This site on effector-associated constant component EACC1, from Streptomyces, poses a mixed chemical problem. Positively charged arginines lie among aromatic and aliphatic side chains, beside a strand whose backbone can form hydrogen bonds, and a binder has to accommodate them all on one surface.

The target sequence is: MEIVIRLDEPERAEEELRSLYTWLLSEPEFRRHVRLSLASSRAPEPGAQGDMIDVLSLVLGTSLNTGALALSIATWRSTRPRQITVTLERSDGRSVTVTATSPQEAQRAVESLLDNDPGDASGATS

The starting design is a 91-residue minibinder: NSNDDEPLILSKNIIVSGKLLKKIAFNALKSVKEVRKLLISAFKEFKKRGSDDPEDFIEFLDDEADKNPDLAIIGQALMQDLERREAAAAN

Co-folded model of the target and the binder:
């Protein structure tokens, strides 16, 4: 499963995405089961800003505990001095925008994206 | 700085392309020179284990990542490159 993470603050997005990147990589489980990279979603043609970081890309391994990932992202967000709006988008176009201040609500929002396979009860396995 | 475009050859079996060095530098917010230095230093310690297997080097970097977060970034990039190359070879 591929997830793209964006932030709703273009001026600080690179700084905060690097913070999240480092946060996730500090955990051995995520280092081993998630492939992370910082990237630019902009084509090099527009304005010569082709190397500005505006996304964190995640490729989730099949053995990854998605609930643990959701908790980690929510916890990281709670550590930031300002409330950050985080958008997570799946490769199929489904997305969630996390605006909640509660880490538990933020965690549930991320989990709903990661477990969103309606009609087959796959959420019961997370 | 033509050195920034050159591959880093750590051993017969562990070669980091110039493109991969630039990707690591981009993700770590470091210069290619700093990334080369980190890789050389880490490989010097790894070499004491008597292996030149790329998977063993990646595992070593993961073991050391708690001490130095930059090694986590390097390990991620090397693992993704190895997986990409293995997927291409399987086809």
């Amino acid at each position: 499963m591929e997830i793209v993470i964006r932030l709703d603050e273009p001026e600080r997005a690179e700084e905060e995405l690097r913070s999240l990147y480092t946060w996730l990589l500090s955990e051995p489980e995520f280092r081993r089961h998630v492939r992370l990279s910082l990237a630019s979603s902009r084509a090099p043609e527009p304005g010569a800003q082709g190397d500005m970081i505006d996304v964190l890309s995640l490729v989730l391994g099949t053995s990854l505990n998605t609930g643990a990932l959701a908790l980690s992202i929510a916890t990281w967000r709670s550590t930031r001095p300002r409330q950050i709006t985080v958008t997570l988008e799946r490769s199929d176009g489904r997305s969630v925008t996390v605006t909640a201040t509660s880490p538990q609500e933020a965690q549930r929002a991320v989990e709903s994206l990661l477990d969103n396979d309606p009609g087959d009860a796959s959420g019961a396995t997370s | 700085n033509s050195n920034d475009d050159e591959p880093l050859i750590l051993s017969k079996n562990i070669i980091v392309s110039g493109k991969l060095l630039k990707k690591i530098a981009f993700n770590a917010l470091k210069s290619v020179k700093e990334v080369r230095k980190l890789l050389i230093s880490a490989f010097k310690e790894f070499k004491k284990r008597g292996s030149d297997d790329p998977e063993d080097f990646i595992e070593f970097l993961d073991d050391e990542a708690d001490k130095n977060p930059d090694l986590a970034i390097i390990g991620q990039a090397l693992m993704q490159d190895l997986e990409r190359r293995e997927a291409a070879a399987a086809n």

Every structure and binding outcome here comes from computation, with no experimental measurement behind it. In the starting model, binder helix 1 and the following loop lie against target Arg18, Tyr21 and Leu38. Helix 3 faces target Arg31 and Arg32, while helix 4 crosses target Tyr21, Leu25 and the strand beginning at Val34. Each design is made from, and compared with, the best one so far, called the reference.

## Design 1: Glu83Gln

The mutation under evaluation is Glu83Gln, and the result is predicted to bind more loosely than the reference. Glu83, on binder helix 4, rests against target Arg35 and forms a salt bridge with it. Glutamine has a similar size but no charge and only grazes the arginine, and binder Met79 loses its contact there too. The charge probably helps hold Arg35 against the helix. The reference stands.

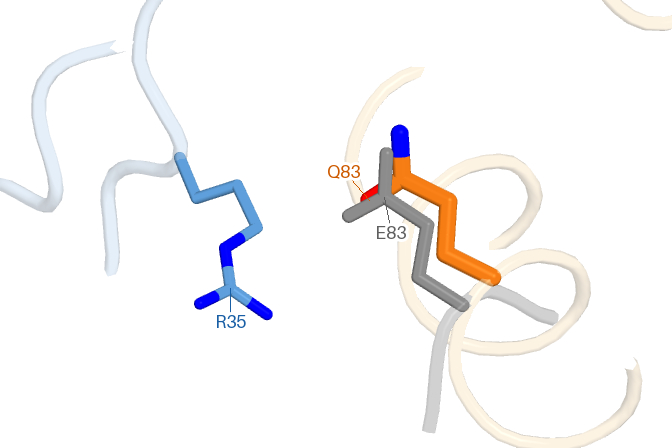
Glu83Gln is shown with the old side chain in gray, the new one in orange and target Arg35 in blue. Here and below, any dashes link polar atoms that lie close in one sampled model; some don't hold up in repeat predictions, and the text doesn't count them.

## Design 2: Asn27Leu and Glu83Asp

It would seem that Asn27Leu with Glu83Asp leaves predicted affinity far lower. In the reference, Asn27 on binder helix 1 hydrogen-bonds to target Tyr21 and the backbone of Leu38, while its own backbone bonds to target Arg18. Leucine has no polar side-chain group, and aspartate shortens the reach toward target Arg35. The complex cannot be modelled reliably, and this design alone cannot apportion the loss. Neither mutation is kept.

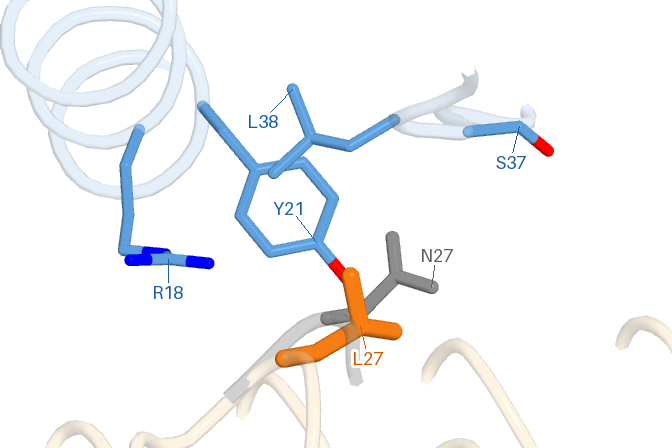
Asn27Leu is shown with target Arg18, Tyr21, Ser37 and Leu38.

## Design 3: Gln80Glu

Introduced into the reference, Gln80Glu produces a loss in predicted binding. Gln80, on binder helix 4, lies against target Arg35 and hydrogen-bonds to the backbone of Leu36. Glutamate keeps the arginine contact but loses the bond, and binder Glu83 stops packing against Arg35. A likely reason is that the strand needs a hydrogen-bond donor, which an amide supplies and a carboxylate cannot. Gln80 stays.

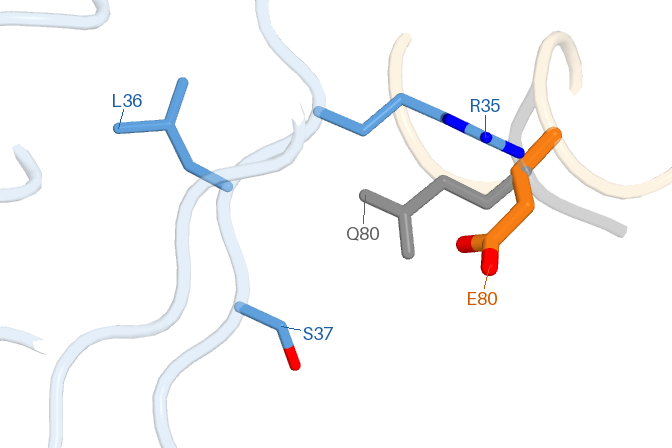
Gln80Glu is shown with target Arg35, Leu36 and Ser37.

## Design 4: Asn27Met

There is reason to expect that Asn27Met makes binding neither appreciably stronger nor weaker. Methionine gives up the hydrogen bonds to target Tyr21 and Leu38, but keeps the backbone bond to Arg18 and lies along Tyr21, Ser37 and Leu38. Packing by this flexible side chain may offset the lost polar contacts. The reference is unchanged.

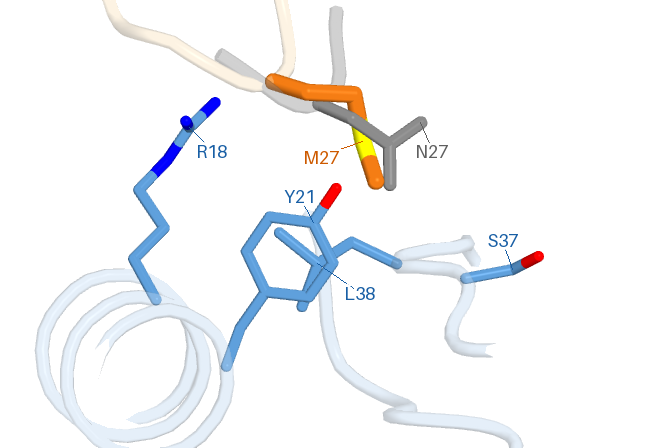
Asn27Met is shown with target Arg18, Tyr21, Ser37 and Leu38.

## Design 5: Asn27Leu

In essence, Asn27Leu alone pushes predicted binding sharply downward. No dependable binding geometry emerges, so this mutation suffices for a loss like that of design 2. Since methionine is tolerated, removing the amide is an incomplete explanation. Leucine's bulky fork may fit poorly between target Tyr21 and the strand. It is discarded.

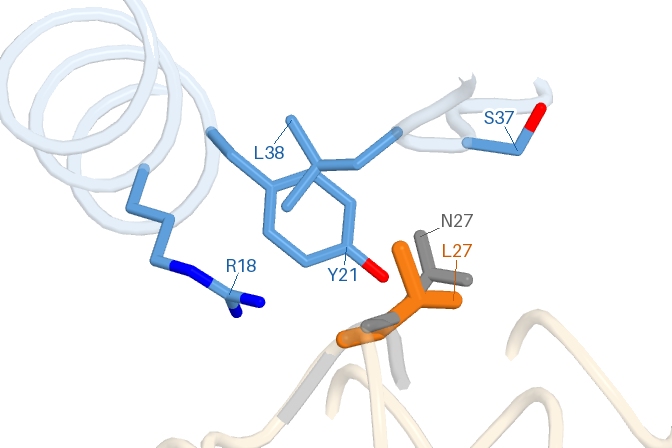
Asn27Leu is laid onto the earlier design's pose, with target Arg18, Tyr21, Ser37 and Leu38.

## Design 6: Leu39Ile

Leu39Ile is evaluated next, and the resulting binder is predicted to be about as tight as the reference. Position 39 lies on binder helix 2, where neither isomer makes lasting contact with the target. A neutral result fits a conservative exchange outside the interface, and leucine is retained.

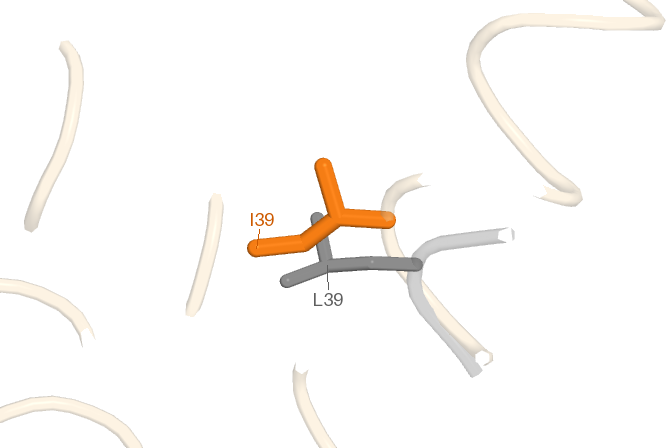
Leu39Ile is shown with no target residue near enough to draw.

## Design 7: Gln76Tyr and Glu83Asp

Together, Gln76Tyr and Glu83Asp appear to leave computed affinity much lower. Gln76, on binder helix 4, touches target Leu25 and hydrogen-bonds to the backbone of Arg31, Val34 and Leu36. A tyrosine ring is unlikely to reproduce that network, and aspartate may fall short of target Arg35. The variant's placement is too uncertain to check either idea, and both mutations are dropped.

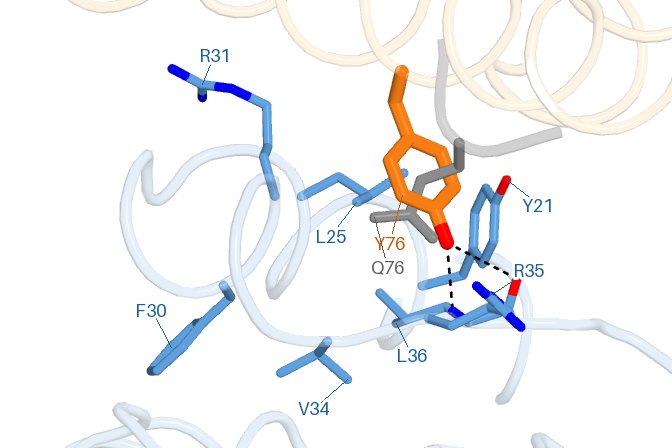
Gln76Tyr is shown among target residues including Leu25, Arg31, Val34 and Leu36.

## Design 8: Gln76Thr

Placed in the reference, Gln76Thr produces a large loss in predicted binding. Again the model gives no trustworthy arrangement of the complex. Threonine is polar, but short and branched, so it probably cannot span the target backbone groups that glutamine links. Gln76 is kept.

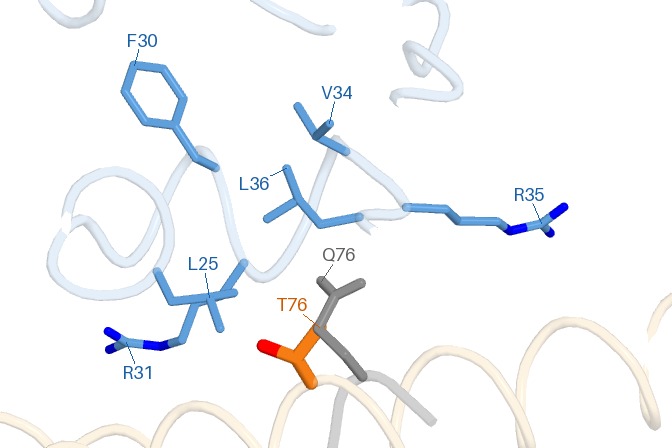
Gln76Thr is shown with target Leu25, Phe30, Arg31, Val34, Arg35 and Leu36.

## Design 9: Asp62Thr

There are grounds to expect that Asp62Thr makes binding weaker. Asp62, on binder helix 3, forms salt bridges with target Arg31 and Arg32, and its backbone hydrogen-bonds to Arg31. Threonine merely rests against Arg31, apparently too little return for the interactions it gives up. The mutation is not adopted.

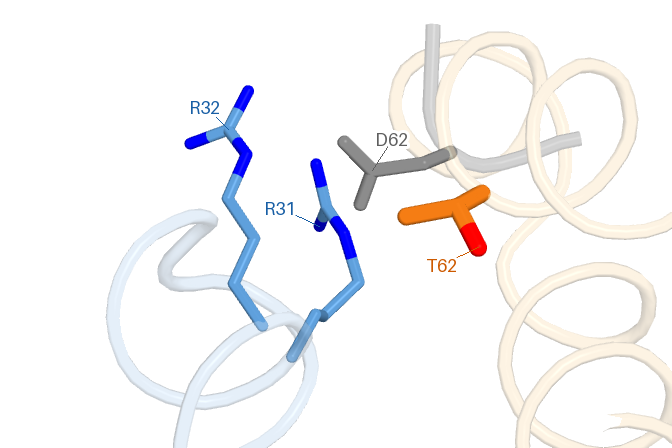
Asp62Thr is shown with target Arg31 and Arg32.

## Design 10: Leu29Tyr and Ile73Pro

Put simply, Leu29Tyr with Ile73Pro pushes predicted binding upward. Tyr29, in the binder loop, lies against target Arg18 as leucine does, and Pro73 on helix 4 preserves the contact with target Tyr21. Binder Asn27, however, loses both its hydrogen bond and its packing with Tyr21.

These contacts do not explain the gain. An aromatic ring may suit the arginine, or compact proline may let the helix settle differently, but neither mutation is tested alone. Both enter the new reference.

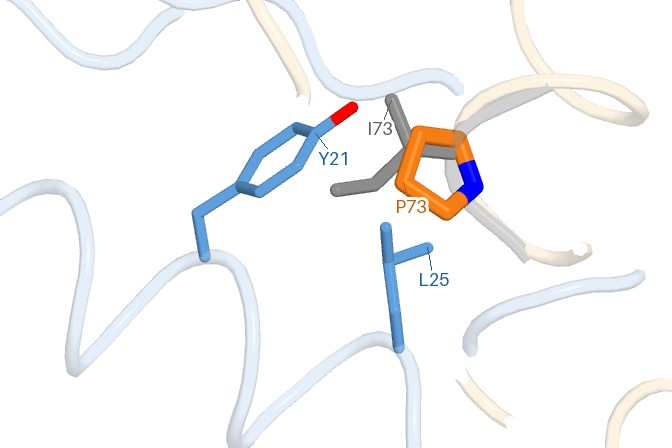
Ile73Pro is shown with target Tyr21 and Leu25.

## Design 11: Asn27Gln

Here Asn27Gln is evaluated, and the product is predicted to bind more tightly than the reference. Glutamine keeps the hydrogen bonds to target Arg18 and the Leu38 backbone, and adds packing against Ser37 and Leu38. Its extra methylene seems to combine methionine's reach along the strand with asparagine's polar tip. Gln27 is carried forward.

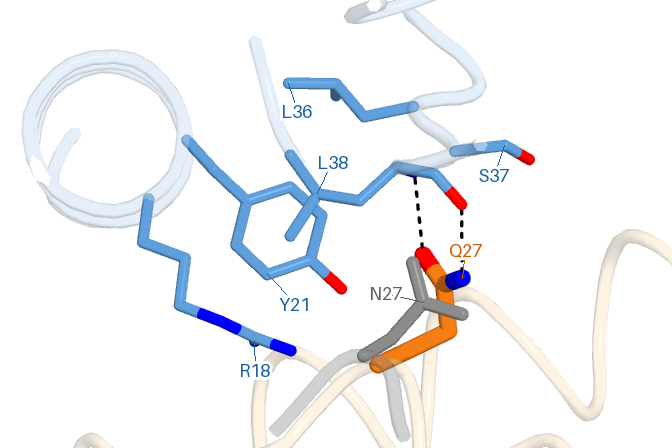
Asn27Gln is shown with target Arg18, Tyr21, Leu36, Ser37 and Leu38.

## Design 12: Asp62Phe

It would seem that Asp62Phe leaves modelled affinity higher. The salt bridges from this position to target Arg31 and Arg32 give way to packing against both, while the backbone bond to Arg31 survives. Binder Pro73 also gains contact with target Leu25. A charge is therefore dispensable here, plausibly because a broad ring covers the arginines in a way that threonine cannot. This design becomes the reference.

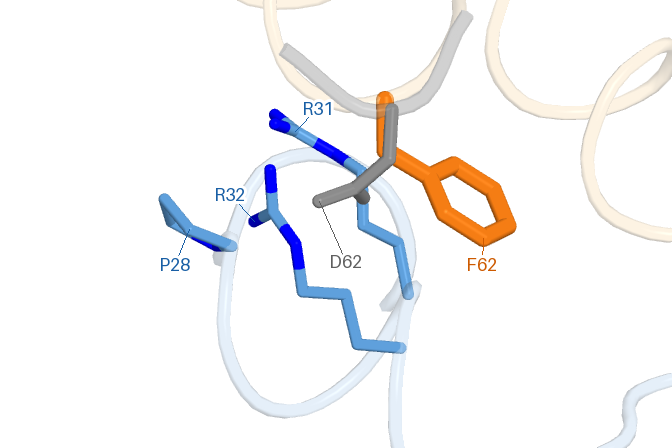
Asp62Phe is shown with target Pro28, Arg31 and Arg32.

## Design 13: Ala65Tyr and Met79Asp

Introduced together, Ala65Tyr and Met79Asp produce a large loss in computed binding. Ala65 on binder helix 3 sits against target Arg31, whereas tyrosine reaches target Ser26 and bonds to the backbone of Thr22. On helix 4, Asp79 replaces packing against target Arg35 with a salt bridge.

Meanwhile, binder Asp63 and Asp66 lose their salt bridges to target Arg32 and Arg31, respectively. The larger residue at 65 may displace helix 3, although the two mutations are not separated. Neither is kept.

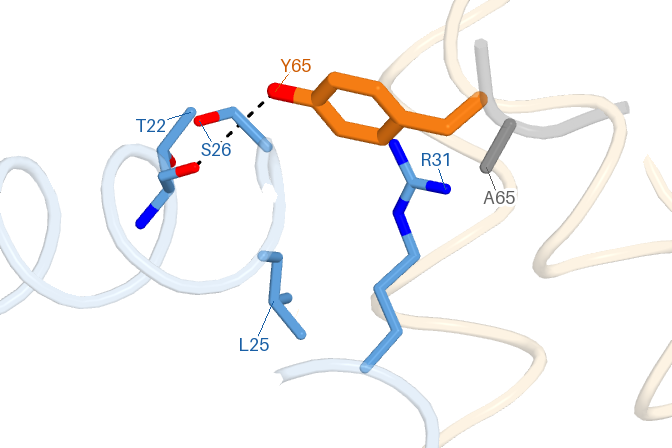
Ala65Tyr is shown with target Thr22, Leu25, Ser26 and Arg31.

## Design 14: Asp63Ile

Asp63Ile can be expected to make binding weaker. Asp63, on binder helix 3, pairs with target Arg32, while isoleucine finds no persistent partner. Unlike Phe62 next to it, this hydrophobic replacement removes a salt bridge without adding packing, which probably accounts for the loss. Asp63 remains.

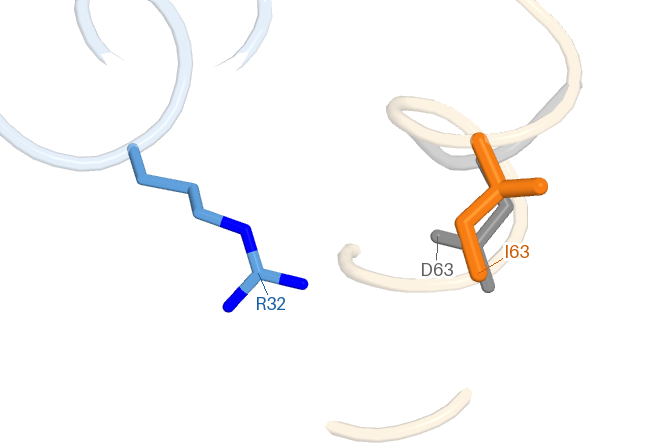
Asp63Ile is shown with target Arg32.

## Design 15: Pro73Trp

Basically, Pro73Trp drives predicted binding far downward. Proline on binder helix 4 touches both target Tyr21 and Leu25, but the much larger tryptophan retains only Tyr21. Because isoleucine and proline are both accommodated, excess bulk is a plausible cause. The reference keeps proline.

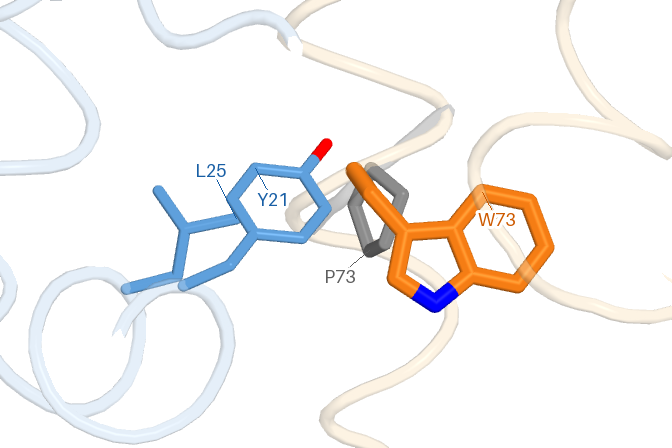
Pro73Trp is shown with target Tyr21 and Leu25.

## Design 16: Phe26Ile and Asp63Gly

The pair under evaluation is Phe26Ile and Asp63Gly, and predicted binding is about as tight as in the reference. On binder helix 1, isoleucine keeps the backbone bond to target Arg18 but loses phenylalanine's contacts with target Asp51 and Ile53. Gly63 gives up the salt bridge and scarcely reaches target Arg32. The contacts do not explain why these losses are tolerated, particularly given the result for Asp63Ile. The reference stands.

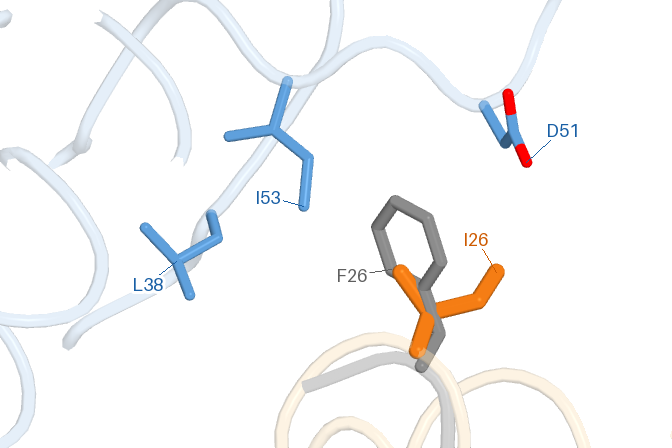
Phe26Ile is shown with target Leu38, Asp51 and Ile53.

## Design 17: Lys19Glu

Lys19Glu appears to leave predicted affinity roughly where it was. Neither residue at this position on binder helix 1 engages the target consistently. Binder Glu59 gains packing against target Arg32, without evident benefit, and the charge reversal is not retained.

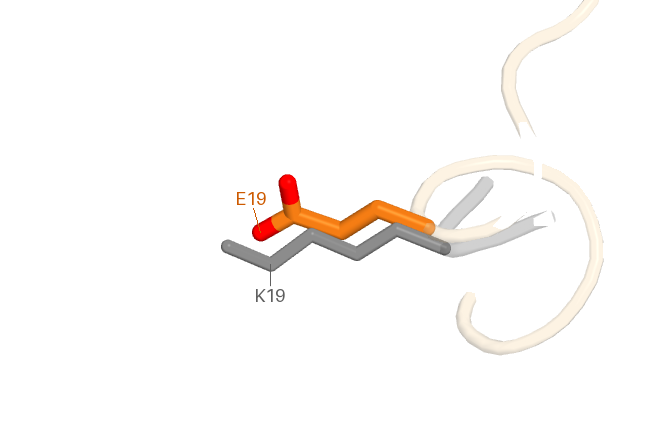
Lys19Glu is shown with no target residue close enough to appear.

## The best design and what the site favors

Design 12 is the best overall, carrying Asn27Gln, Leu29Tyr, Asp62Phe and Ile73Pro. It is predicted to bind far better than the starting design, and its interface is modelled with confidence.

Its sequence is: NSNDDEPLILSKNIIVSGKLLKKIAFQAYKSVKEVRKLLISAFKEFKKRGSDDPEDFIEFLFDEADKNPDLAPIGQALMQDLERREAAAAN

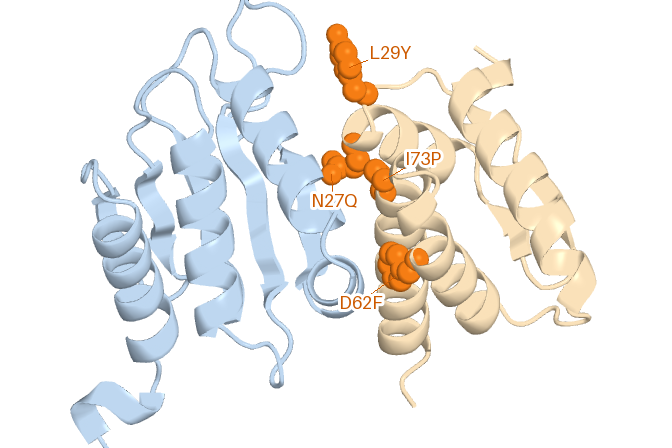
The final complex shows the target in pale blue and the binder in pale orange, with side chains that differ from the start as orange spheres.

Along the target strand, the predictions favor glutamines at binder positions 27, 76 and 80, where long neutral amides combine packing with hydrogen bonds to the backbone. Around the target arginines, they favor a mixture of acids and nonpolar surface. Binder Glu83 and Met79 meet target Arg35, while aromatic Phe62 covers target Arg31 and Arg32, flanked by binder Glu59, Asp63 and Asp66. Binder Tyr29 against target Arg18 and compact Pro73 against target Tyr21 and Leu25 are supported as a pair.

In the binder, the predictions argue against leucine at 27, threonine at 62 or 76, isoleucine at 63, tryptophan at 73, glutamate at 80 and glutamine at 83. Tyr65 with Asp79, and Tyr76 with Asp83, are disfavored as combinations. Negative charge alone is thus a poor guide to this arginine-rich site: the favored binder keeps its amides on the target backbone and presents both acids and aromatic faces to the arginines.